Biochemist: The target is a lytic transglycosylase domain-containing protein, with this sequence: MVVAASAQSRVPERLTYAMVRAESAGDPTALSRTGAMGLMQLMPQTARAYRVDDPYDPWQNLVGGTRYLHDLLARYHGNVTLAVAAYNAGPRAVDRYRGIPPFTETRAYVSRVLRDLGS

The starting antibody Fv is: VH: QVQLQQSGTELMRPGASVKISCKAFGYTFTKYKMNWMKQRPGQGLDWIGYIFSDSGGTTNNRKFKGKATLTVDRSSSTAYMELSSLTSEDSAVYYCARQRVRRNIIDYWGQGTLVTVSA VL: DIVLTQSPTYLAVSLGQRATISCRASESVQLFDILLLHWYQQKPGQPPKLLIYRASNLASGIPARFSGSGSRTDFTLTINPVETDDVATYYCQQNLKKPYTFGSGTKLEIK

Backbone model:
Amino acid sequence: MVVAASAQSRVPERLTYAMVRAESAGDPTALSRTGAMGLMQLMPQTARAYRVDDPYDPWQNLVGGTRYLHDLLARYHGNVTLAVAAYNAGPRAVDRYRGIPPFTETRAYVSRVLRDLGS
Amino acid sequence: QVQLQQSGTELMRPGASVKISCKAFGYTFTKYKMNWMKQRPGQGLDWIGYIFSDSGGTTNNRKFKGKATLTVDRSSSTAYMELSSLTSEDSAVYYCARQRVRRNIIDYWGQGTLVTVSA
Amino acid sequence: DIVLTQSPTYLAVSLGQRATISCRASESVQLFDILLLHWYQQKPGQPPKLLIYRASNLASGIPARFSGSGSRTDFTLTINPVETDDVATYYCQQNLKKPYTFGSGTKLEIK
């Protein structure tokens, strides 16, 4: 499932796995206190933008999340660190700070994903 | 206290259409998906699709594309399934069953609606 | 589509004994650590009732004599001890991939 969604959205499958683990620990029913939903923790506005009708459906969530990740990778010219930071903090914040925003949560998130990806 | 009450038996002729209702009691209708299943005598269960009770968005089994149309009326907490262009192959018991939007579990079923299509 | 193959089709078990029902999936129904395979009981003239969700979790109100196990493609429903109330048809169901699919069913009878 992850392999297929990653291939369809043209993102590295290892990166998708790392992000799913960091976002939800693989729980398709995950709901954060701020409203992020499912395997890749899609916020409602992101789910709408990527036409995710059921964000708790594993396939739809993965396709929407990997499409968003693809667009972030394109925005940051393949820079994985910046795309991962933008996934967590939003691309506006990454653009504003010209790098990883100085947010404790975002920096920890980027470190966790990159550590998983390098292991 | 959770109850799904389906409309009664339908005796139909080939080529007609039929609309089956499923009225929900004892829970917040808009927090769930409504699934529909078909069961012919001596055969297993076929999943037709589901509908989000809040948005009216659907996901359908391609096997029933063009055959079954799912709708909801939020004001009456009622889900509907319309079967078109009836043939003898459509003779079955049809069930509605709820699925929590966040959960991937179908937990409560309606009593079933028998549809008989006779030449 | 994911095909769920149940065995046996018919099962006759003496009252008080163990019944074992198998469900094999044509592809894995496991997502990370989550098993999206469920078990339903259907008595004659009644709708299906949820017994076990996510392979091994008892649904609300279901007696502990029902249990489930398995992973990836191979799953088992166990009824121990079998009681007269257990005469029914049992279905496994997966909802990892669309379309959702059911097993062909296992009819349990008392010898």
């Amino acid at each position: 499932m992850v392999v297929a969604a990653s291939a369809q959205s043209r993102v590295p499958e290892r990166l998708t796995y790392a992000m799913v683990r960091a976002e939800s620990a693989g729980d398709p029913t995950a709901l954060s206190r701020t409203g992020a939903m499912g395997l890749m923790q899609l916020m409602p506005q992101t789910a709408r933008a990527y036409r995710v009708d059921d964000p708790y459906d594993p396939w739809q969530n993965l396709v929407g999340g990997t499409r968003y990740l693809h667009d972030l990778l394109a925005r940051y010219h393949g820079n994985v660190t910046l795309a991962v930071a933008a996934y967590n903090a939003g691309p506006r914040a990454v653009d504003r700070y010209r790098g990883i925003p100085p947010f404790t949560e975002t920096r920890a998130y980027v470190s966790r994903v990159l550590r998983d990806l390098g292991s | 206290q959770v109850q799904l009450q389906q409309s009664g038996t339908e005796l139909m002729r080939p080529g007609a259409s039929v609309k089956i209702s499923c009225k929900a009691f004892g829970y917040t209708f808009t927090k769930y998906k409504m699934n529909w299943m078909k069961q012919r005598p001596g055969q297993g269960l076929d999943w037709i699709g589901y509908i989000f009770s809040d948005s009216g968005g659907t996901t359908n089994n391609r096997k029933f594309k063009g055959k079954a149309t799912l709708t909801v009326d939020r004001s009456s907490s009622t889900a509907y399934m319309e079967l078109s262009s009836l043939t003898s192959e459509d003779s079955a018991v049809y069930y509605c069953a709820r699925q929590r939007v966040r959960r991937n579990i179908i937990d409560y079923w309606g009593q079933g609606t028998l549809v008989t299509v006779s030449a | 589509d994911i095909v769920l193959t149940q065995s046996p089709t018919y099962l006759a078990v003496s009252l008080g004994q163990r019944a074992t029902i198998s469900c094999r999936a044509s592809e894995s129904v496991q997502l990370f650590d989550i098993l999206l395979l469920h078990w339903y009981q259907q008595k004659p003239g009644q709708p299906p009732k949820l017994l076990i969700y996510r392979a091994s979790n008892l649904a609300s109100g279901i007696p502990a004599r029902f249990s489930g196990s398995g992973s990836r493609t191979d799953f088992t429903l166990t009824i121990n001890p079998v009681e007269t109330d257990d005469v029914a048809t049992y279905y496994c169901q997966q909802n990892l991939k669309k379309p959702y699919t059911f097993g062909s069913g296992t009819k349990l009878e008392i010898k």

Structural biologist: Every structure and effect we discuss is computed, and none has been confirmed by experiment.

Biochemist: Numbering each chain sequentially, the first design pairs heavy R102T with light I34F. In CDR-H3, R102 hydrogen-bonds to the target's T29 backbone and rests against its T29, L31 and Y56. In CDR-L1, I34 grazes target G26 and P28. Is this a stronger or weaker candidate?

Structural biologist: Weaker, by prediction, with no reliable placement on the target. Threonine may lack arginine's reach, but the two effects can't be separated.

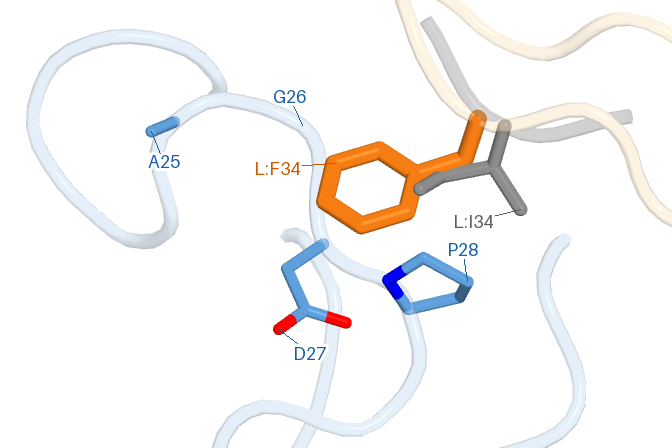
Light I34F near target G26, D27 and P28, with the old side chain gray, the new one orange and target residues blue. Only one of the repeated predictions is pictured each time, with dashes for its possible hydrogen bonds; only those that persist from model to model count as bonds in the text.

Biochemist: Does heavy T59D with light I34P hurt binding? T59, in CDR-H2, only brushes target Q60, as I34 does G26 and P28.

Structural biologist: Yes, it is predicted to, and the binding arrangement is uncertain. Aspartate adds charge near an acidic surface and proline constrains the loop; either could be responsible.

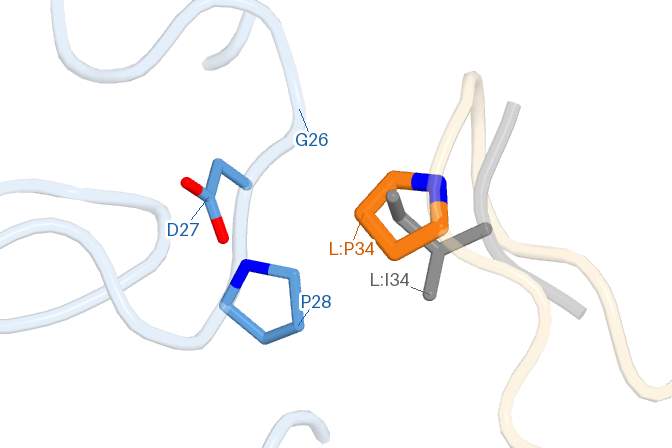
Light I34P beside target G26, D27 and P28.

Biochemist: What's the likely effect of heavy R102M with light L31V? R102 has the contacts just mentioned, and light L31, in CDR-L1, lies against target P28, L39 and P58.

Structural biologist: Likely a loss in binding, with no dependable complex modelled. Methionine lacks arginine's hydrogen-bond donors and valine is shorter than leucine, so both are suspects.

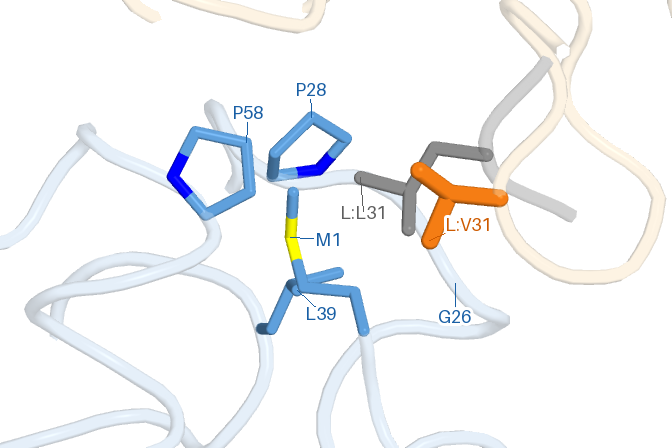
Light L31V among target P28, L39 and P58.

Biochemist: Light F32, also in CDR-L1, nestles among target V2, Y17, V20 and G26. Would F32M bind more strongly or more weakly?

Structural biologist: More weakly, the prediction suggests, though it can't place the antibody with certainty. Flexible methionine may fill this largely nonpolar patch less well than a flat ring.

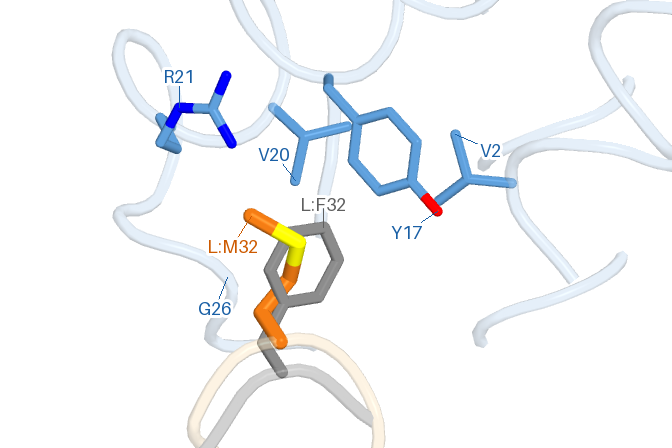
Light F32M near target V2, Y17, V20 and G26.

Biochemist: Does light F32Q, at that same patch, hurt binding?

Structural biologist: Yes, a loss is expected, again without a trustworthy structure. Glutamine removes the ring and probably brings a polar amide against the target's valines.

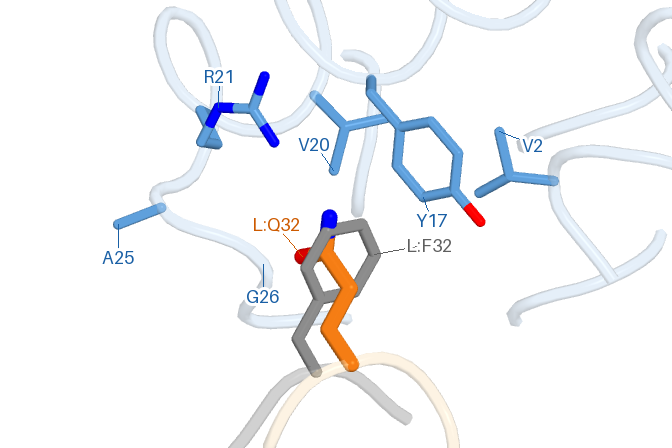
Light F32Q near target V2, Y17, V20 and G26.

Biochemist: What should we expect from light L31Y, replacing the leucine against target P28, L39 and P58?

Structural biologist: Probably weaker binding, with the docking unresolved. Tyrosine may be too bulky or too polar for that spot.

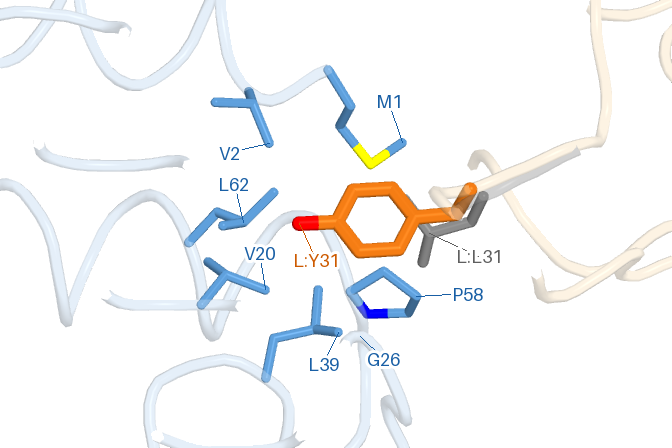
Light L31Y near target V20, L39 and P58.

Biochemist: Heavy F52, in CDR-H2, leans on target D54, while heavy N104, in CDR-H3, skims target Y56 and P58. Is F52P with N104D a stronger or weaker candidate?

Structural biologist: Weaker, it seems, and the predicted position is unreliable. Proline could distort CDR-H2, or the target's aspartates could repel the new one.

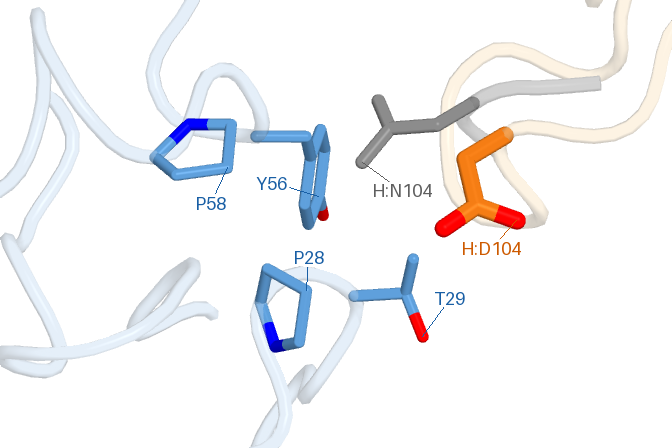
Heavy N104D near target Y56 and P58.

Biochemist: Does light F32L hurt, putting leucine among target V2, Y17, V20 and G26?

Structural biologist: Yes, predicted binding falls and no convincing complex emerges. With methionine and glutamine also faring worse, I infer that the ring's size and shape matter beyond hydrophobicity.

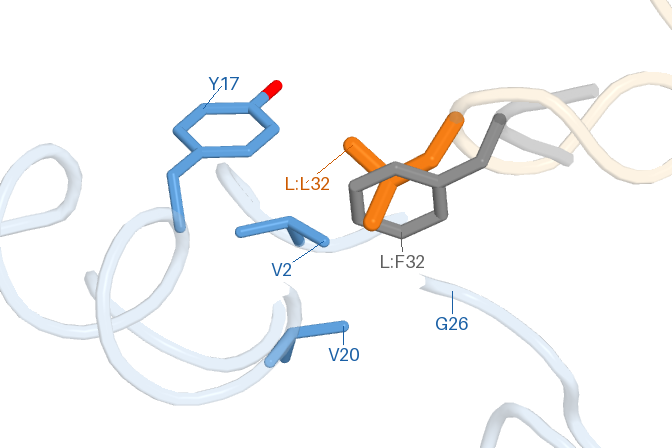
Light F32L among target V2, Y17, V20 and G26.

Biochemist: Heavy G57, in CDR-H2, has no consistent contact with the target. What's the likely effect of G57K?

Structural biologist: Likely a gain in binding, so this becomes the parent sequence. The lysine lies along target D53 and forms a salt bridge with it, apparently exploiting a charge that glycine leaves unused. Heavy N104 also gains a hydrogen bond to the target's Y56 backbone, and light I34 settles onto target P28.

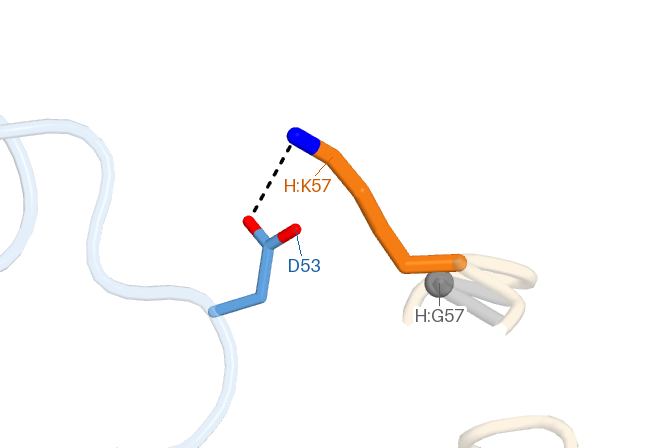
Heavy G57K beside target D53.

Biochemist: Next come heavy R103L, in CDR-H3, and light L36F, in CDR-L1. R103 just reaches target T29, and L36 just reaches target P58. Stronger or weaker?

Structural biologist: Much stronger, in the prediction, and both substitutions join the parent sequence. L103 rests on T29, and F36 covers target P28 and P58. Light L31 trades target P28 and L39 for M1. Aromatic rings sit well on prolines, and leucine suits threonine's methyl group, but neither substitution can claim the credit alone.

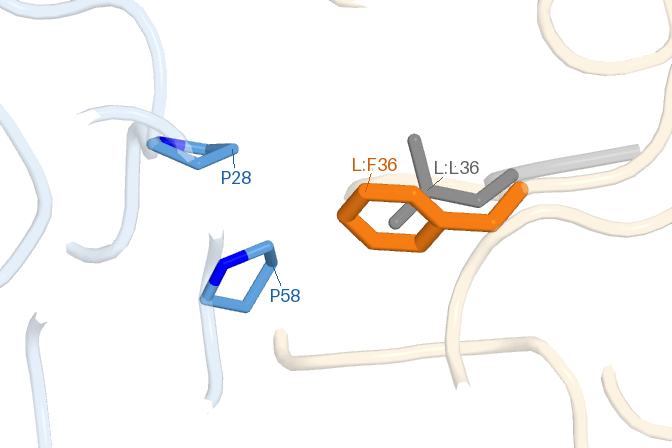
Light L36F with target P28 and P58.

Biochemist: Does heavy F52L with heavy V101I hurt binding? F52 now lies against target D53 and D54, and V101, in CDR-H3, against target Y56.

Structural biologist: No, predicted binding is essentially unchanged, and the parent sequence stays. Both replacements keep those contacts, although heavy R102 no longer presses on target T29. Similar nonpolar side chains seem to suffice.

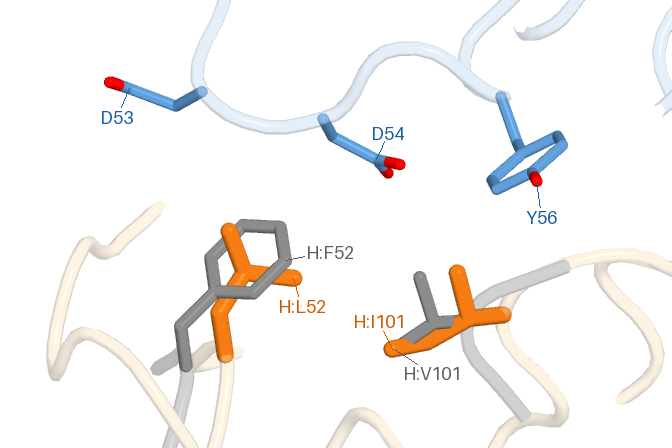
Heavy F52L and V101I beside target D53, D54 and Y56.

Biochemist: Heavy K33, in CDR-H1, forms a salt bridge with target D54. What's the likely effect of K33T?

Structural biologist: Likely a large loss in binding. Short, neutral threonine makes no lasting target contact. Heavy Y50 picks up a hydrogen bond to D54, but that apparently can't replace the charge pairing.

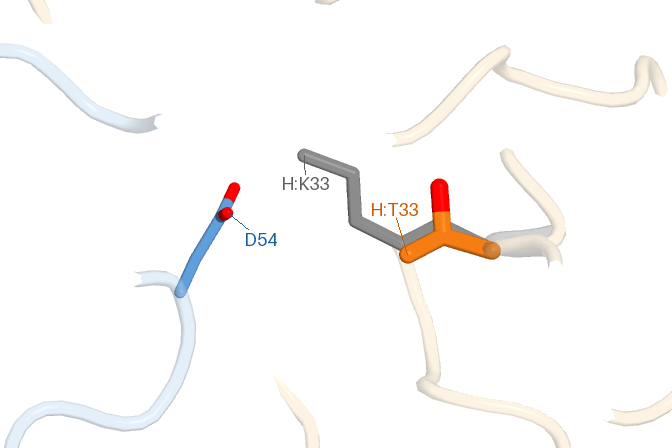
Heavy K33T near target D54.

Biochemist: Would heavy Y50W with heavy N104I be stronger or weaker? In the parent sequence, Y50 of CDR-H2 brushes target D54 and Q60, and N104 hydrogen-bonds to the target's Y56 backbone.

Structural biologist: Weaker, the model suggests. W50 only grazes Q60, I104 meets target P28, and heavy K33 sits closer against D54. Isoleucine's side chain can't hydrogen-bond, which may be the cost, though tryptophan could contribute.

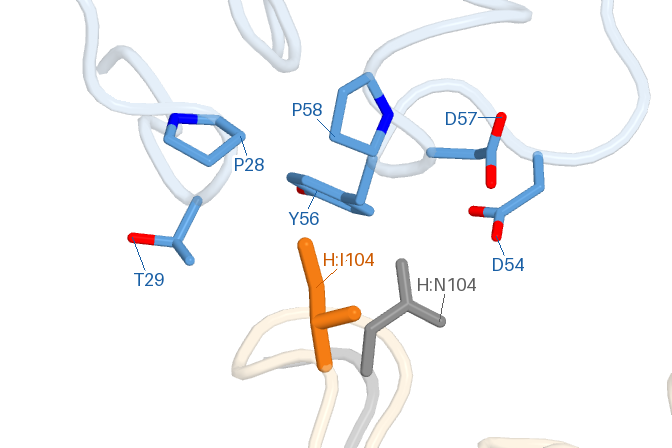
Heavy N104I near target P28, Y56 and P58.

Biochemist: Does heavy V101K hurt, given that the valine rests on target Y56?

Structural biologist: No, computed binding stays about the same, so valine remains. Lysine only skirts target D54 and Y56, forming no salt bridge. Close contact here may count for little.

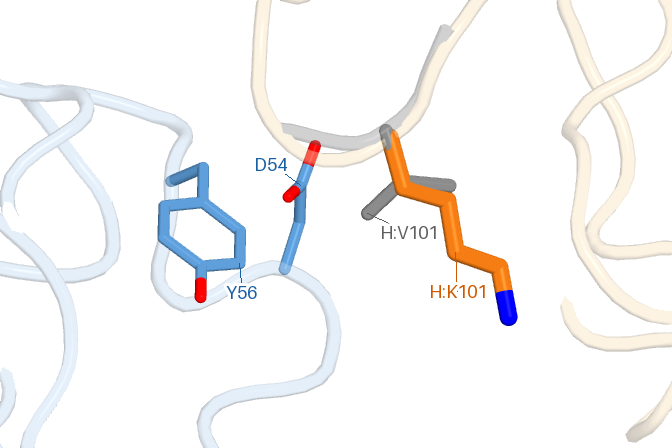
Heavy V101K near target D54 and Y56.

Biochemist: What's the likely effect of heavy N104Q with light I34F? N104 bonds to the target's Y56 backbone, and I34 sits on target P28.

Structural biologist: Likely a gain in binding, and both enter the parent sequence. Q104 gives up the backbone bond, but hydrogen-bonds to target D54 and lies against Y56. F34 spans target D27 and P28, and heavy Y50 hydrogen-bonds to D54. The longer amide and the broader ring could each help. I34F also appears in the first design, but with a different companion and parent sequence.

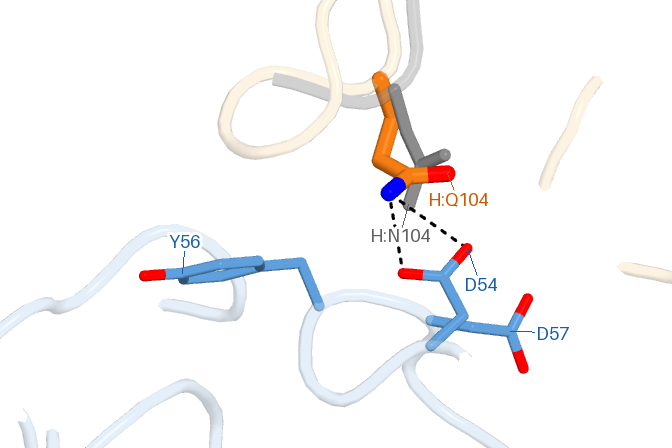
Heavy N104Q near target D54, Y56 and D57.

Biochemist: Is heavy R102T on its own stronger or weaker? The arginine still bonds to the target's T29 backbone and touches its T29, L31 and Y56.

Structural biologist: Weaker, as modelled. Threonine keeps T29 and Y56 but loses the backbone bond and target L31, while heavy Y50 loses its bond to D54. Arginine's length and hydrogen bonding together probably matter, which also fits the methionine design.

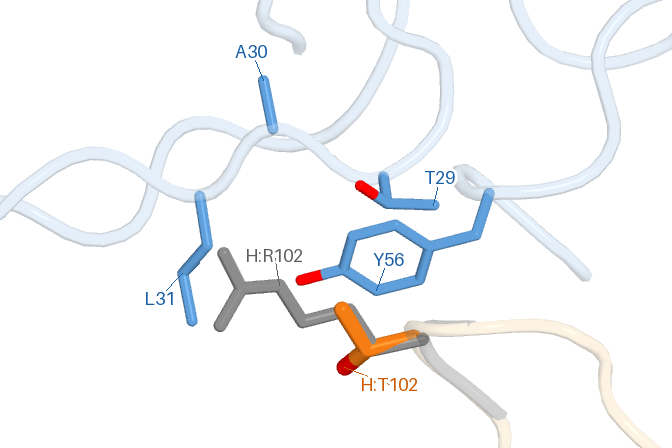
Heavy R102T near target T29, L31 and Y56.

Biochemist: Does heavy V101I alone hurt, where valine meets target Y56?

Structural biologist: No, it is predicted to be about equivalent, and the parent sequence stands. Isoleucine makes the same contact, and its extra carbon seems to add nothing.

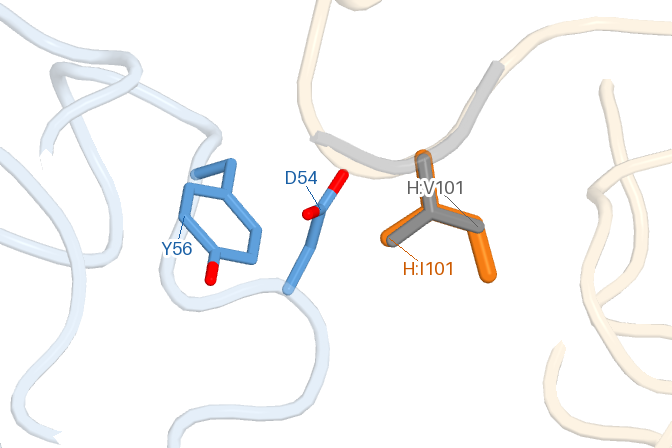
Heavy V101I beside target D54 and Y56.

Biochemist: Which design comes out best overall?

Structural biologist: The one carrying heavy G57K, R103L and N104Q with light I34F and L36F. It is predicted to bind far better than the starting antibody, with a confidently modelled interface. Its sequence is: VH: QVQLQQSGTELMRPGASVKISCKAFGYTFTKYKMNWMKQRPGQGLDWIGYIFSDSGKTTNNRKFKGKATLTVDRSSSTAYMELSSLTSEDSAVYYCARQRVRLQIIDYWGQGTLVTVSA VL: DIVLTQSPTYLAVSLGQRATISCRASESVQLFDFLFLHWYQQKPGQPPKLLIYRASNLASGIPARFSGSGSRTDFTLTINPVETDDVATYYCQQNLKKPYTFGSGTKLEIK

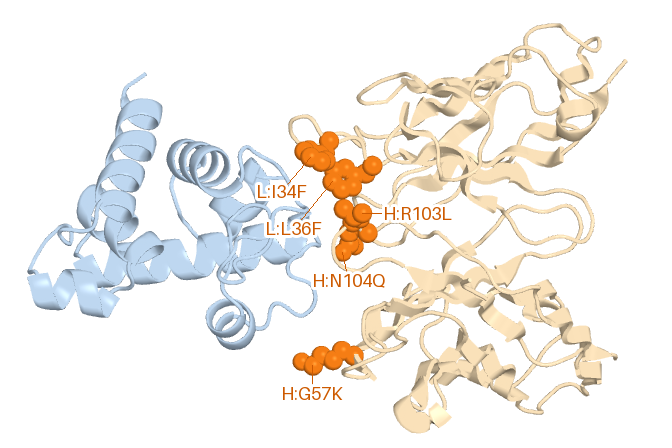
The final complex, with the target pale blue, the antibody pale orange and the side chains that differ from the start as orange spheres.

Biochemist: So what does this target want from a binder?

Structural biologist: The predictions favor positive charges that reach its aspartates: heavy K33 for D54 and heavy K57 for D53. Light K98 likewise pairs with D57, though it is never varied. They favor hydrogen-bonding side chains at heavy Y50 and Q104, facing D54, and the long arginine at heavy 102 for the target's T29 backbone.

On the nonpolar side, they favor light F32 against target V2, Y17 and V20, and leucine at light 31, near target M1 and P58. Light F34 and F36 around the target's prolines and heavy L103 on T29 belong to the best design, though each arrives in a paired substitution. Heavy 101 is tolerant, and heavy 52 seems to accept leucine.

The predictions argue against threonine at heavy 33 or 102, giving up the ring at light 32, and tyrosine at light 31. Less certainly, they discourage prolines at heavy 52 or light 34, added aspartates near this acidic surface, and isoleucine at heavy 104.